The surface this nanobody covers is part loop and part helix. The loops present a histidine, a phenylalanine and nearby leucines, while the adjoining helices offer a mostly hydrophobic patch with a few polar groups. It belongs to an anti-sigma factor antagonist from Cyanophyceae.

Target sequence: MSTQILKIYQPATHLLSAADSDDLKGWVHASLQQGVHTLLLDLRNVLFMDSRGLALLLVAHKQAKKMGATLALCGVQEQVLMVLKLSNLHQLFPMYSSPEDYQTSVAS

Starting nanobody: QVQLVESGGGSVQPGESLRLSCQASGRLSNINLMAWYRQAPGKQRELVARIMNDGSTKYGDSAWGRFTISRDNTRNTVYLQMTSLNVEDTAVYYCNGIEVDPDDPLGPSEYWGRGTQVTVSS

All structures and changes in binding described here come from computer prediction, with nothing measured at the bench. Residues are numbered sequentially along each chain, not by an antibody scheme.

At the start, the binder's L33 in CDR1 and I98 in CDR3 both lie against target H14 and F48, and binder V100 also meets F48. CDR2 reaches target H14, N45 and L47, while binder P105 and L106 in CDR3 face the helices. Each variant is made from the best design so far, called the baseline, and compared with it.

Q: What does M52->F do in the binder's CDR2?

A: It is expected to hurt greatly, and M52 stays. The methionine rests against target L47, but with phenylalanine the complex cannot be placed reliably. A rigid ring may not fit where a flexible chain does.

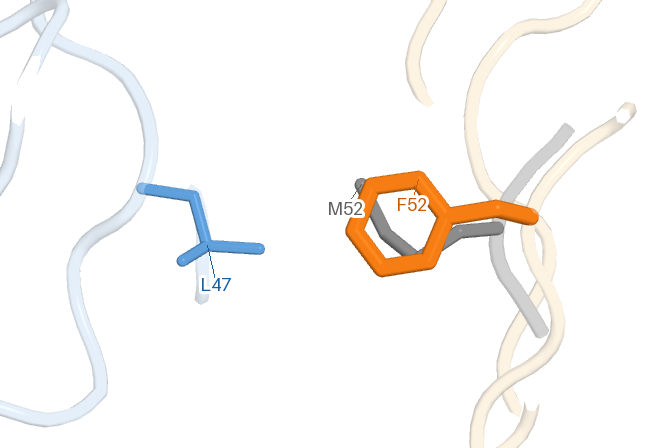
M52->F beside target L47, with the old side chain in gray, the new one in orange and the target in blue. Only one of the repeated predictions is pictured each time, with dashes for its possible hydrogen bonds; the text follows the consensus of the predictions, so the two can differ.

Q: How does N30->D in CDR1 fare together with P108->A in CDR3?

A: The pair scores above the start and becomes the baseline. Position 30 has no lasting target contact in either form. P108 touches target L15, M49 and D50, whereas alanine keeps only L15. Removing proline's ring may let the loop settle more comfortably, though neither substitution is tested alone.

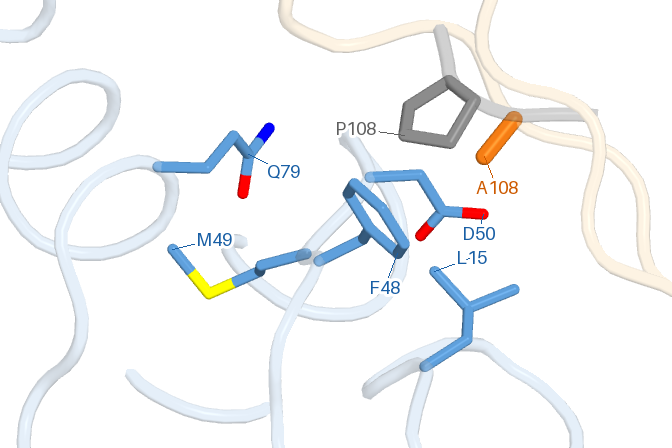
P108->A with target L15, F48, M49, D50 and Q79.

Q: What if R50->K in CDR2 is combined with L106->G in CDR3?

A: The variant is expected to be a much weaker binder and is dropped. In the baseline, R50 lies against target H14 and hydrogen-bonds to it, while L106 touches target S51 and V83 and makes a backbone-to-backbone hydrogen bond with S51. The variant has no trustworthy binding geometry. Lysine lacks arginine's flat, multi-donor head, and glycine removes a hydrophobic side chain and loosens the backbone, so either could be responsible.

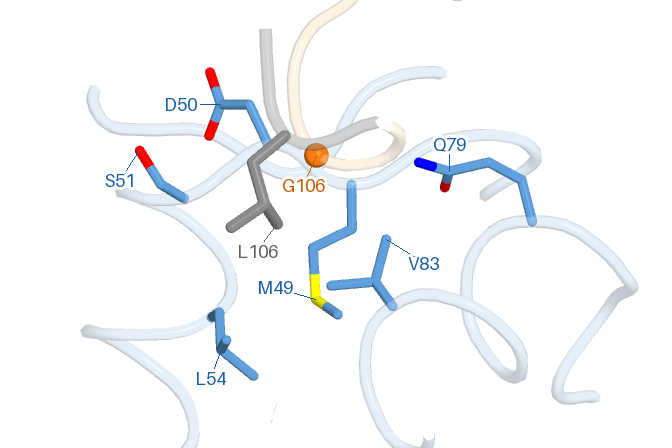
L106->G among target D50, S51, L54, Q79 and V83.

Q: What comes of P105->F in CDR3?

A: It scores about level with the baseline, so proline remains. Both residues hydrogen-bond through the backbone to target Q79. Phenylalanine adds contact with target M82, V83 and L86, while binder Y37 loses target T13. Covering more hydrophobic surface does not automatically improve the prediction.

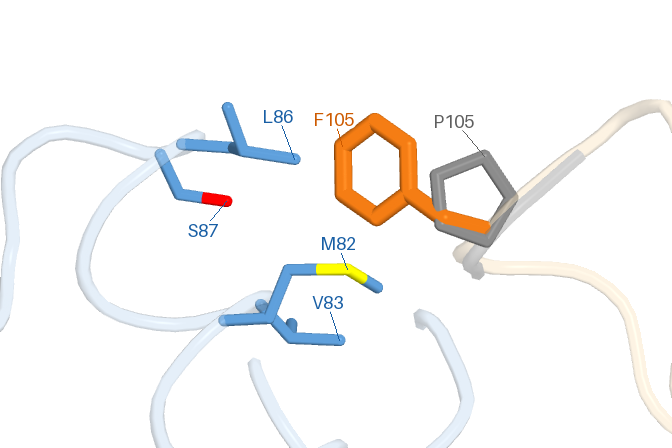
P105->F with target M82, V83, L86 and S87.

Q: How do I98->Y and E110->D, both in CDR3, compare with the baseline?

A: They are computed to be strongly unfavorable, and neither is kept. I98 sits among target H14, L15 and F48, and E110 also touches L15. After the change, the binder's placement is uncertain. Tyrosine may crowd the site, and the shorter aspartate may fall short of the leucine.

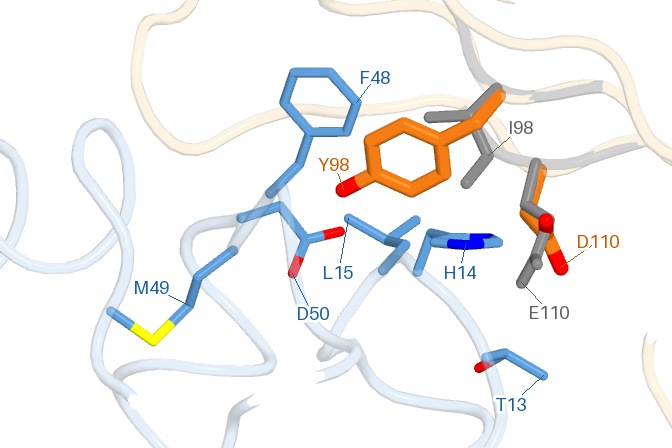
I98->Y and E110->D laid onto the baseline pose, near target T13, H14, L15 and F48.

Q: Suppose CDR3 takes D101->P and S109->T. What follows?

A: The effect is computed to be neutral, and the baseline stands. Neither position holds a steady contact with the target, before or after, which may explain the tolerance. Elsewhere, binder P105 gains target M82 and binder Y37 loses target T13.

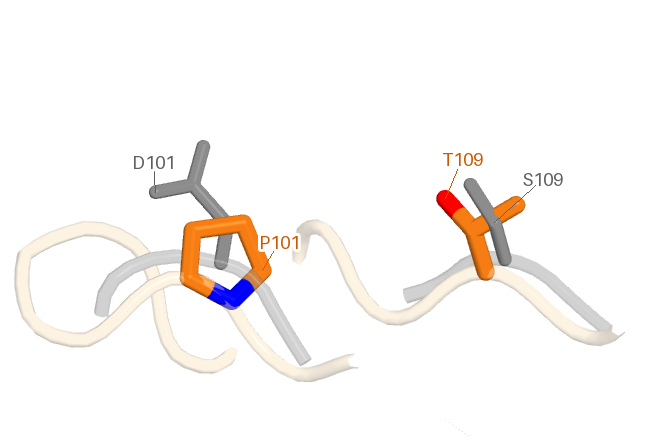
D101->P and S109->T, with no target residue near enough to draw.

Q: What is the effect of K58->I in CDR2 with I98->T in CDR3?

A: This variant is far inferior by the score and is set aside. K58 only grazes target N45 in the baseline, whereas I98 engages target H14, L15 and F48. No dependable complex emerges for the variant. Threonine is branched like isoleucine but smaller and polar, so it plausibly suits that hydrophobic spot poorly, although K58->I may contribute.

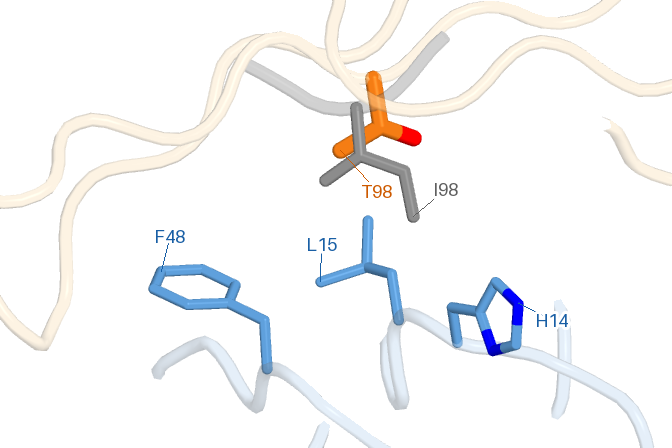
I98->T with target H14, L15 and F48.

Q: What happens with L33->A in CDR1 and L106->F in CDR3?

A: Together they are expected to make little difference, so the baseline is unchanged. L33 lies against target H14 and F48, while alanine only skims target L47 and F48. F106 keeps leucine's backbone bond and contacts and adds target L86 and S87. Binder N32, R50 and W112 also pick up target F48, L47 and T13, respectively. A loss at one site may offset a gain at the other.

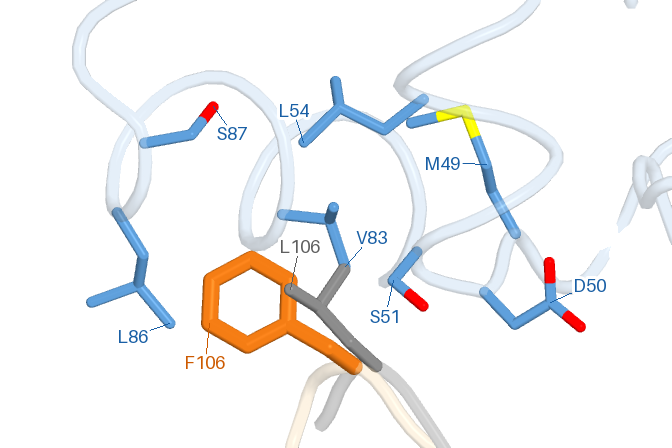
L106->F among target S51, L54, V83, L86 and S87.

Q: How does G107->R in CDR3 fare?

A: It is expected to help and joins the baseline. Glycine has no regular target contact, and arginine just brushes target D50. Binder R50 gains target L47 and binder P105 gains target M82, while binder Y37 loses target T13. Attraction to the negative aspartate or a less floppy loop could be the reason, but so light a contact settles little.

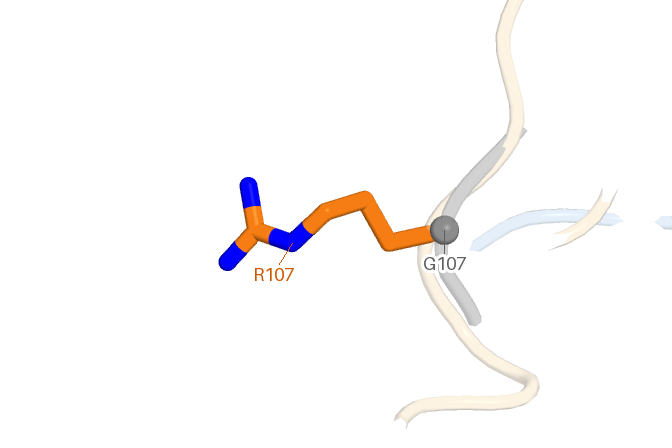
G107->R, with no target residue close enough to show.

Q: What about M34->V in CDR1?

A: By the score it is about equal to the baseline, which keeps M34. Neither side chain steadily engages the target. This position usually points into a nanobody's core, which may accept either hydrophobic residue.

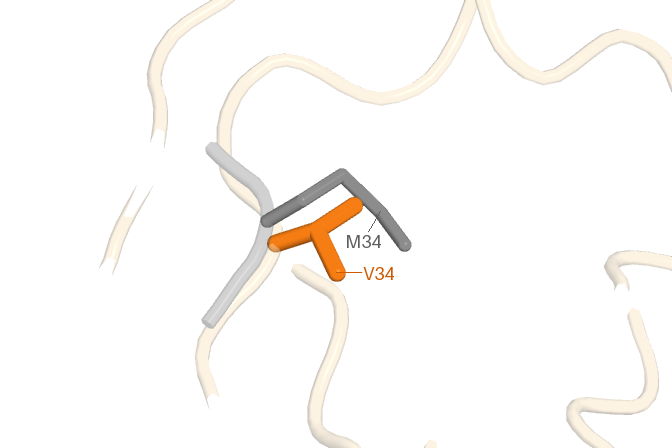
M34->V, with no target residue in drawing range.

Q: What does exchanging isomers, L33->I, do in CDR1?

A: It scores below the baseline, and leucine stays. Isoleucine keeps target H14 and F48 and adds target L47, but other contacts shift. Binder Y37 loses its hydrogen bond to target H14, the binder's own L47 leaves that histidine, and binder R50 leaves target L47. Meanwhile binder Y37, E110 and W112 gain contacts with target T13. Branching nearer the backbone may nudge the binder out of its fit around the histidine.

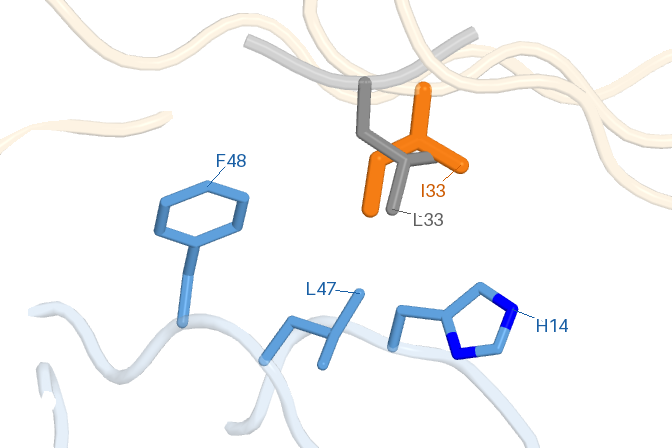
L33->I with target H14, L47 and F48.

Q: How do I98->F and V100->I work out in CDR3?

A: They are expected to hurt badly and are discarded. In the baseline both positions touch target F48, and I98 also meets target H14 and L15. The variant's docking is too uncertain to read. Both substitutions add bulk while staying hydrophobic, which suggests that space here is limited.

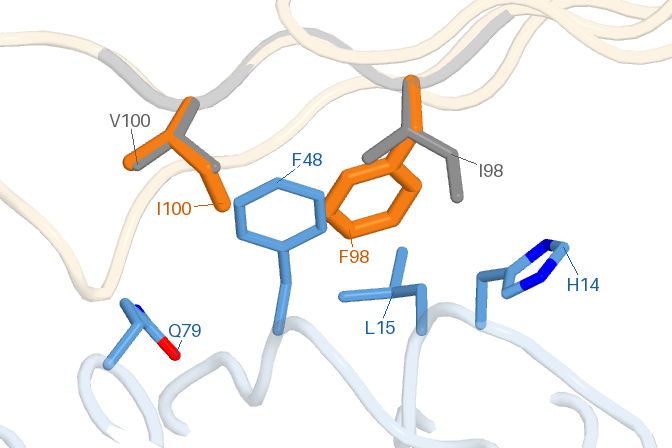
I98->F and V100->I laid onto the baseline pose, with target H14, L15, F48 and Q79.

Q: What results from N32->K in CDR1 plus A108->G in CDR3?

A: The variant scores far below the baseline and is not carried forward. Lysine touches target F48, as asparagine does. Alanine's contact with target L15 fades to glycine's faint touch on L15 and D50. Binder M52 also loses target L47, while binder W112 gains target T13. The lost methyl group, a looser loop or the new charge might matter, but these modest contact changes do not fully explain so large a drop.

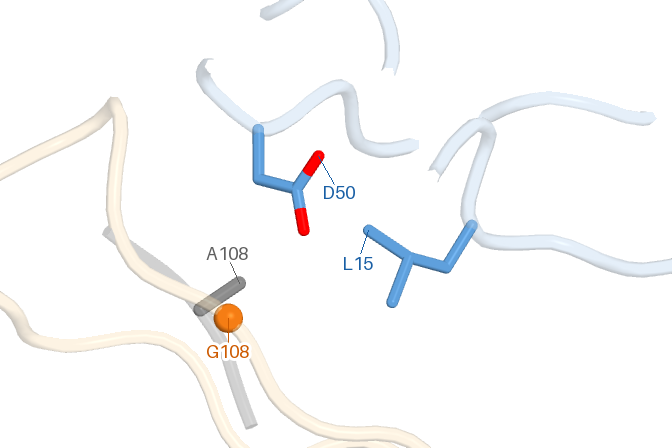
A108->G with target L15 and D50.

Q: What does V100->G do by itself in CDR3?

A: It is computed to be highly unfavorable, so valine is retained. V100 rests on target F48, while glycine holds no lasting contact. Binder P105 gains target L86, which evidently does not compensate. This single substitution isolates position 100, where valine probably both covers the aromatic ring and steadies the loop.

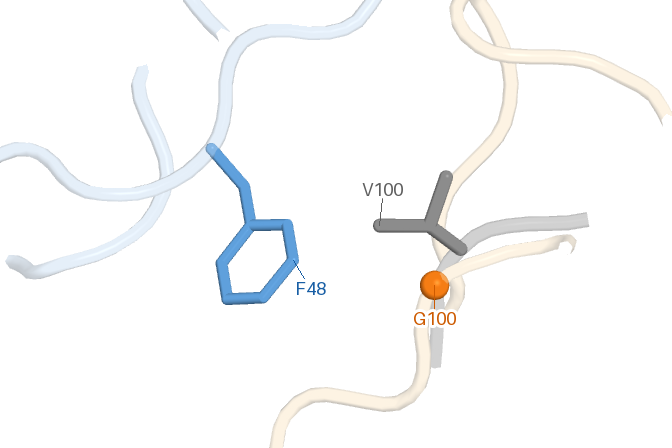
V100->G beside target F48.

Q: What if K58->H in CDR2 accompanies I98->K in CDR3?

A: A much weaker binder is expected, and the baseline holds. K58 has only a glancing contact with target N45, while I98 nestles against target H14, L15 and F48. The variant finds no convincing position on the target. Burying a charge at 98 is a likely cost, though the histidine's share is unknown.

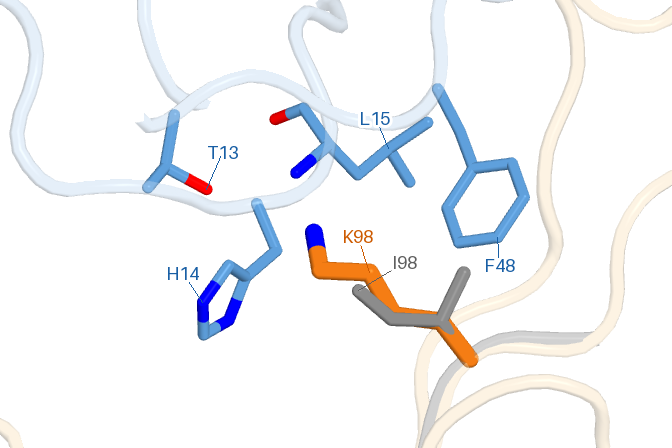
I98->K laid onto the baseline pose, with target T13, H14, L15 and F48.

Q: How does the design respond to V100->F and A108->E in CDR3?

A: It is greatly inferior by the score, and both substitutions are left behind. V100 and A108 put compact side chains on target F48 and L15, respectively. The new contacts cannot be read with confidence. A large ring may clash at the first site, and a carboxylate may be ill suited to the leucine at the second.

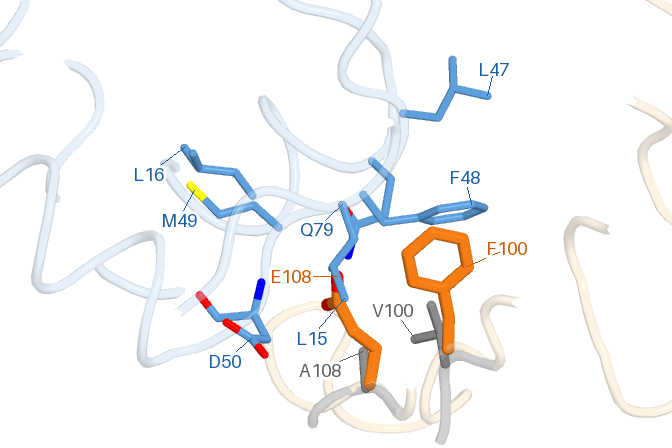
V100->F and A108->E laid onto the baseline pose, with target L15, F48, M49 and D50.

Q: What do D104->N and L106->F do together in CDR3?

A: The pair is superior by the score and becomes the baseline. Position 104 makes no steady target contact as either residue. F106 preserves the backbone bond to target S51 and the contact with V83, and extends to target L86 and S87. Binder P105 also gains L86. The ring may cover the helical patch more fully, but it was neutral alongside L33->A, and removing the charge at 104 could also contribute.

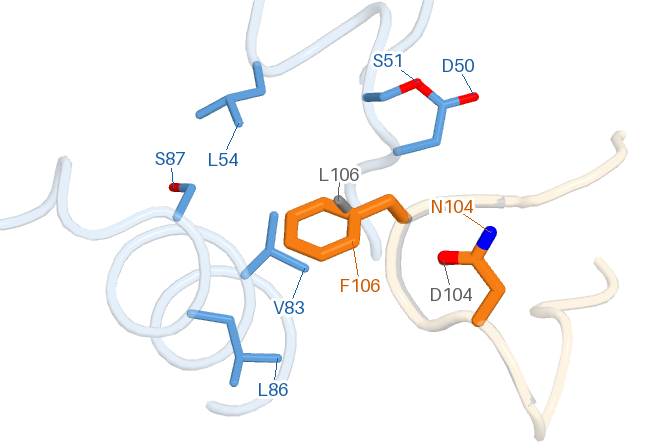
D104->N and L106->F with target D50, S51, L54, V83, L86 and S87.

That variant is the best overall and is expected to be a much stronger binder than the start. It carries N30->D, D104->N, L106->F, G107->R and P108->A.

Final nanobody: QVQLVESGGGSVQPGESLRLSCQASGRLSDINLMAWYRQAPGKQRELVARIMNDGSTKYGDSAWGRFTISRDNTRNTVYLQMTSLNVEDTAVYYCNGIEVDPDNPFRASEYWGRGTQVTVSS

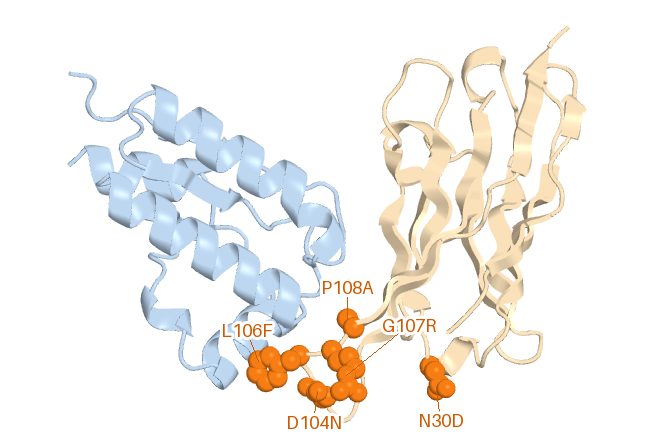
The whole final complex, with the target in pale blue, the binder in pale orange and the side chains that differ from the start as orange spheres.

The predictions favor a close fit of medium-sized aliphatic side chains around target H14, L15 and F48: leucine at binder position 33, isoleucine at 98 and valine at 100. Single substitutions support the choices at 33 and 100. Every replacement of I98 scores far lower, though each comes with a second change. Binder Y37 and R50 supply hydrogen bonds to target H14, and methionine at 52 is preferred to phenylalanine against target L47.

Toward the helices, the favored design keeps backbone hydrogen bonds from binder 105 and 106 to target Q79 and S51, and aromatic rings are tolerated at both positions. It has phenylalanine at 106, arginine at 107 and alanine at 108, with only the arginine's benefit shown in isolation. The predictions argue against glycine at 100 and, on the evidence of paired substitutions, against glycine at 106 or 108, glutamate at 108, extra bulk at 100, and aromatic, polar or charged residues at 98.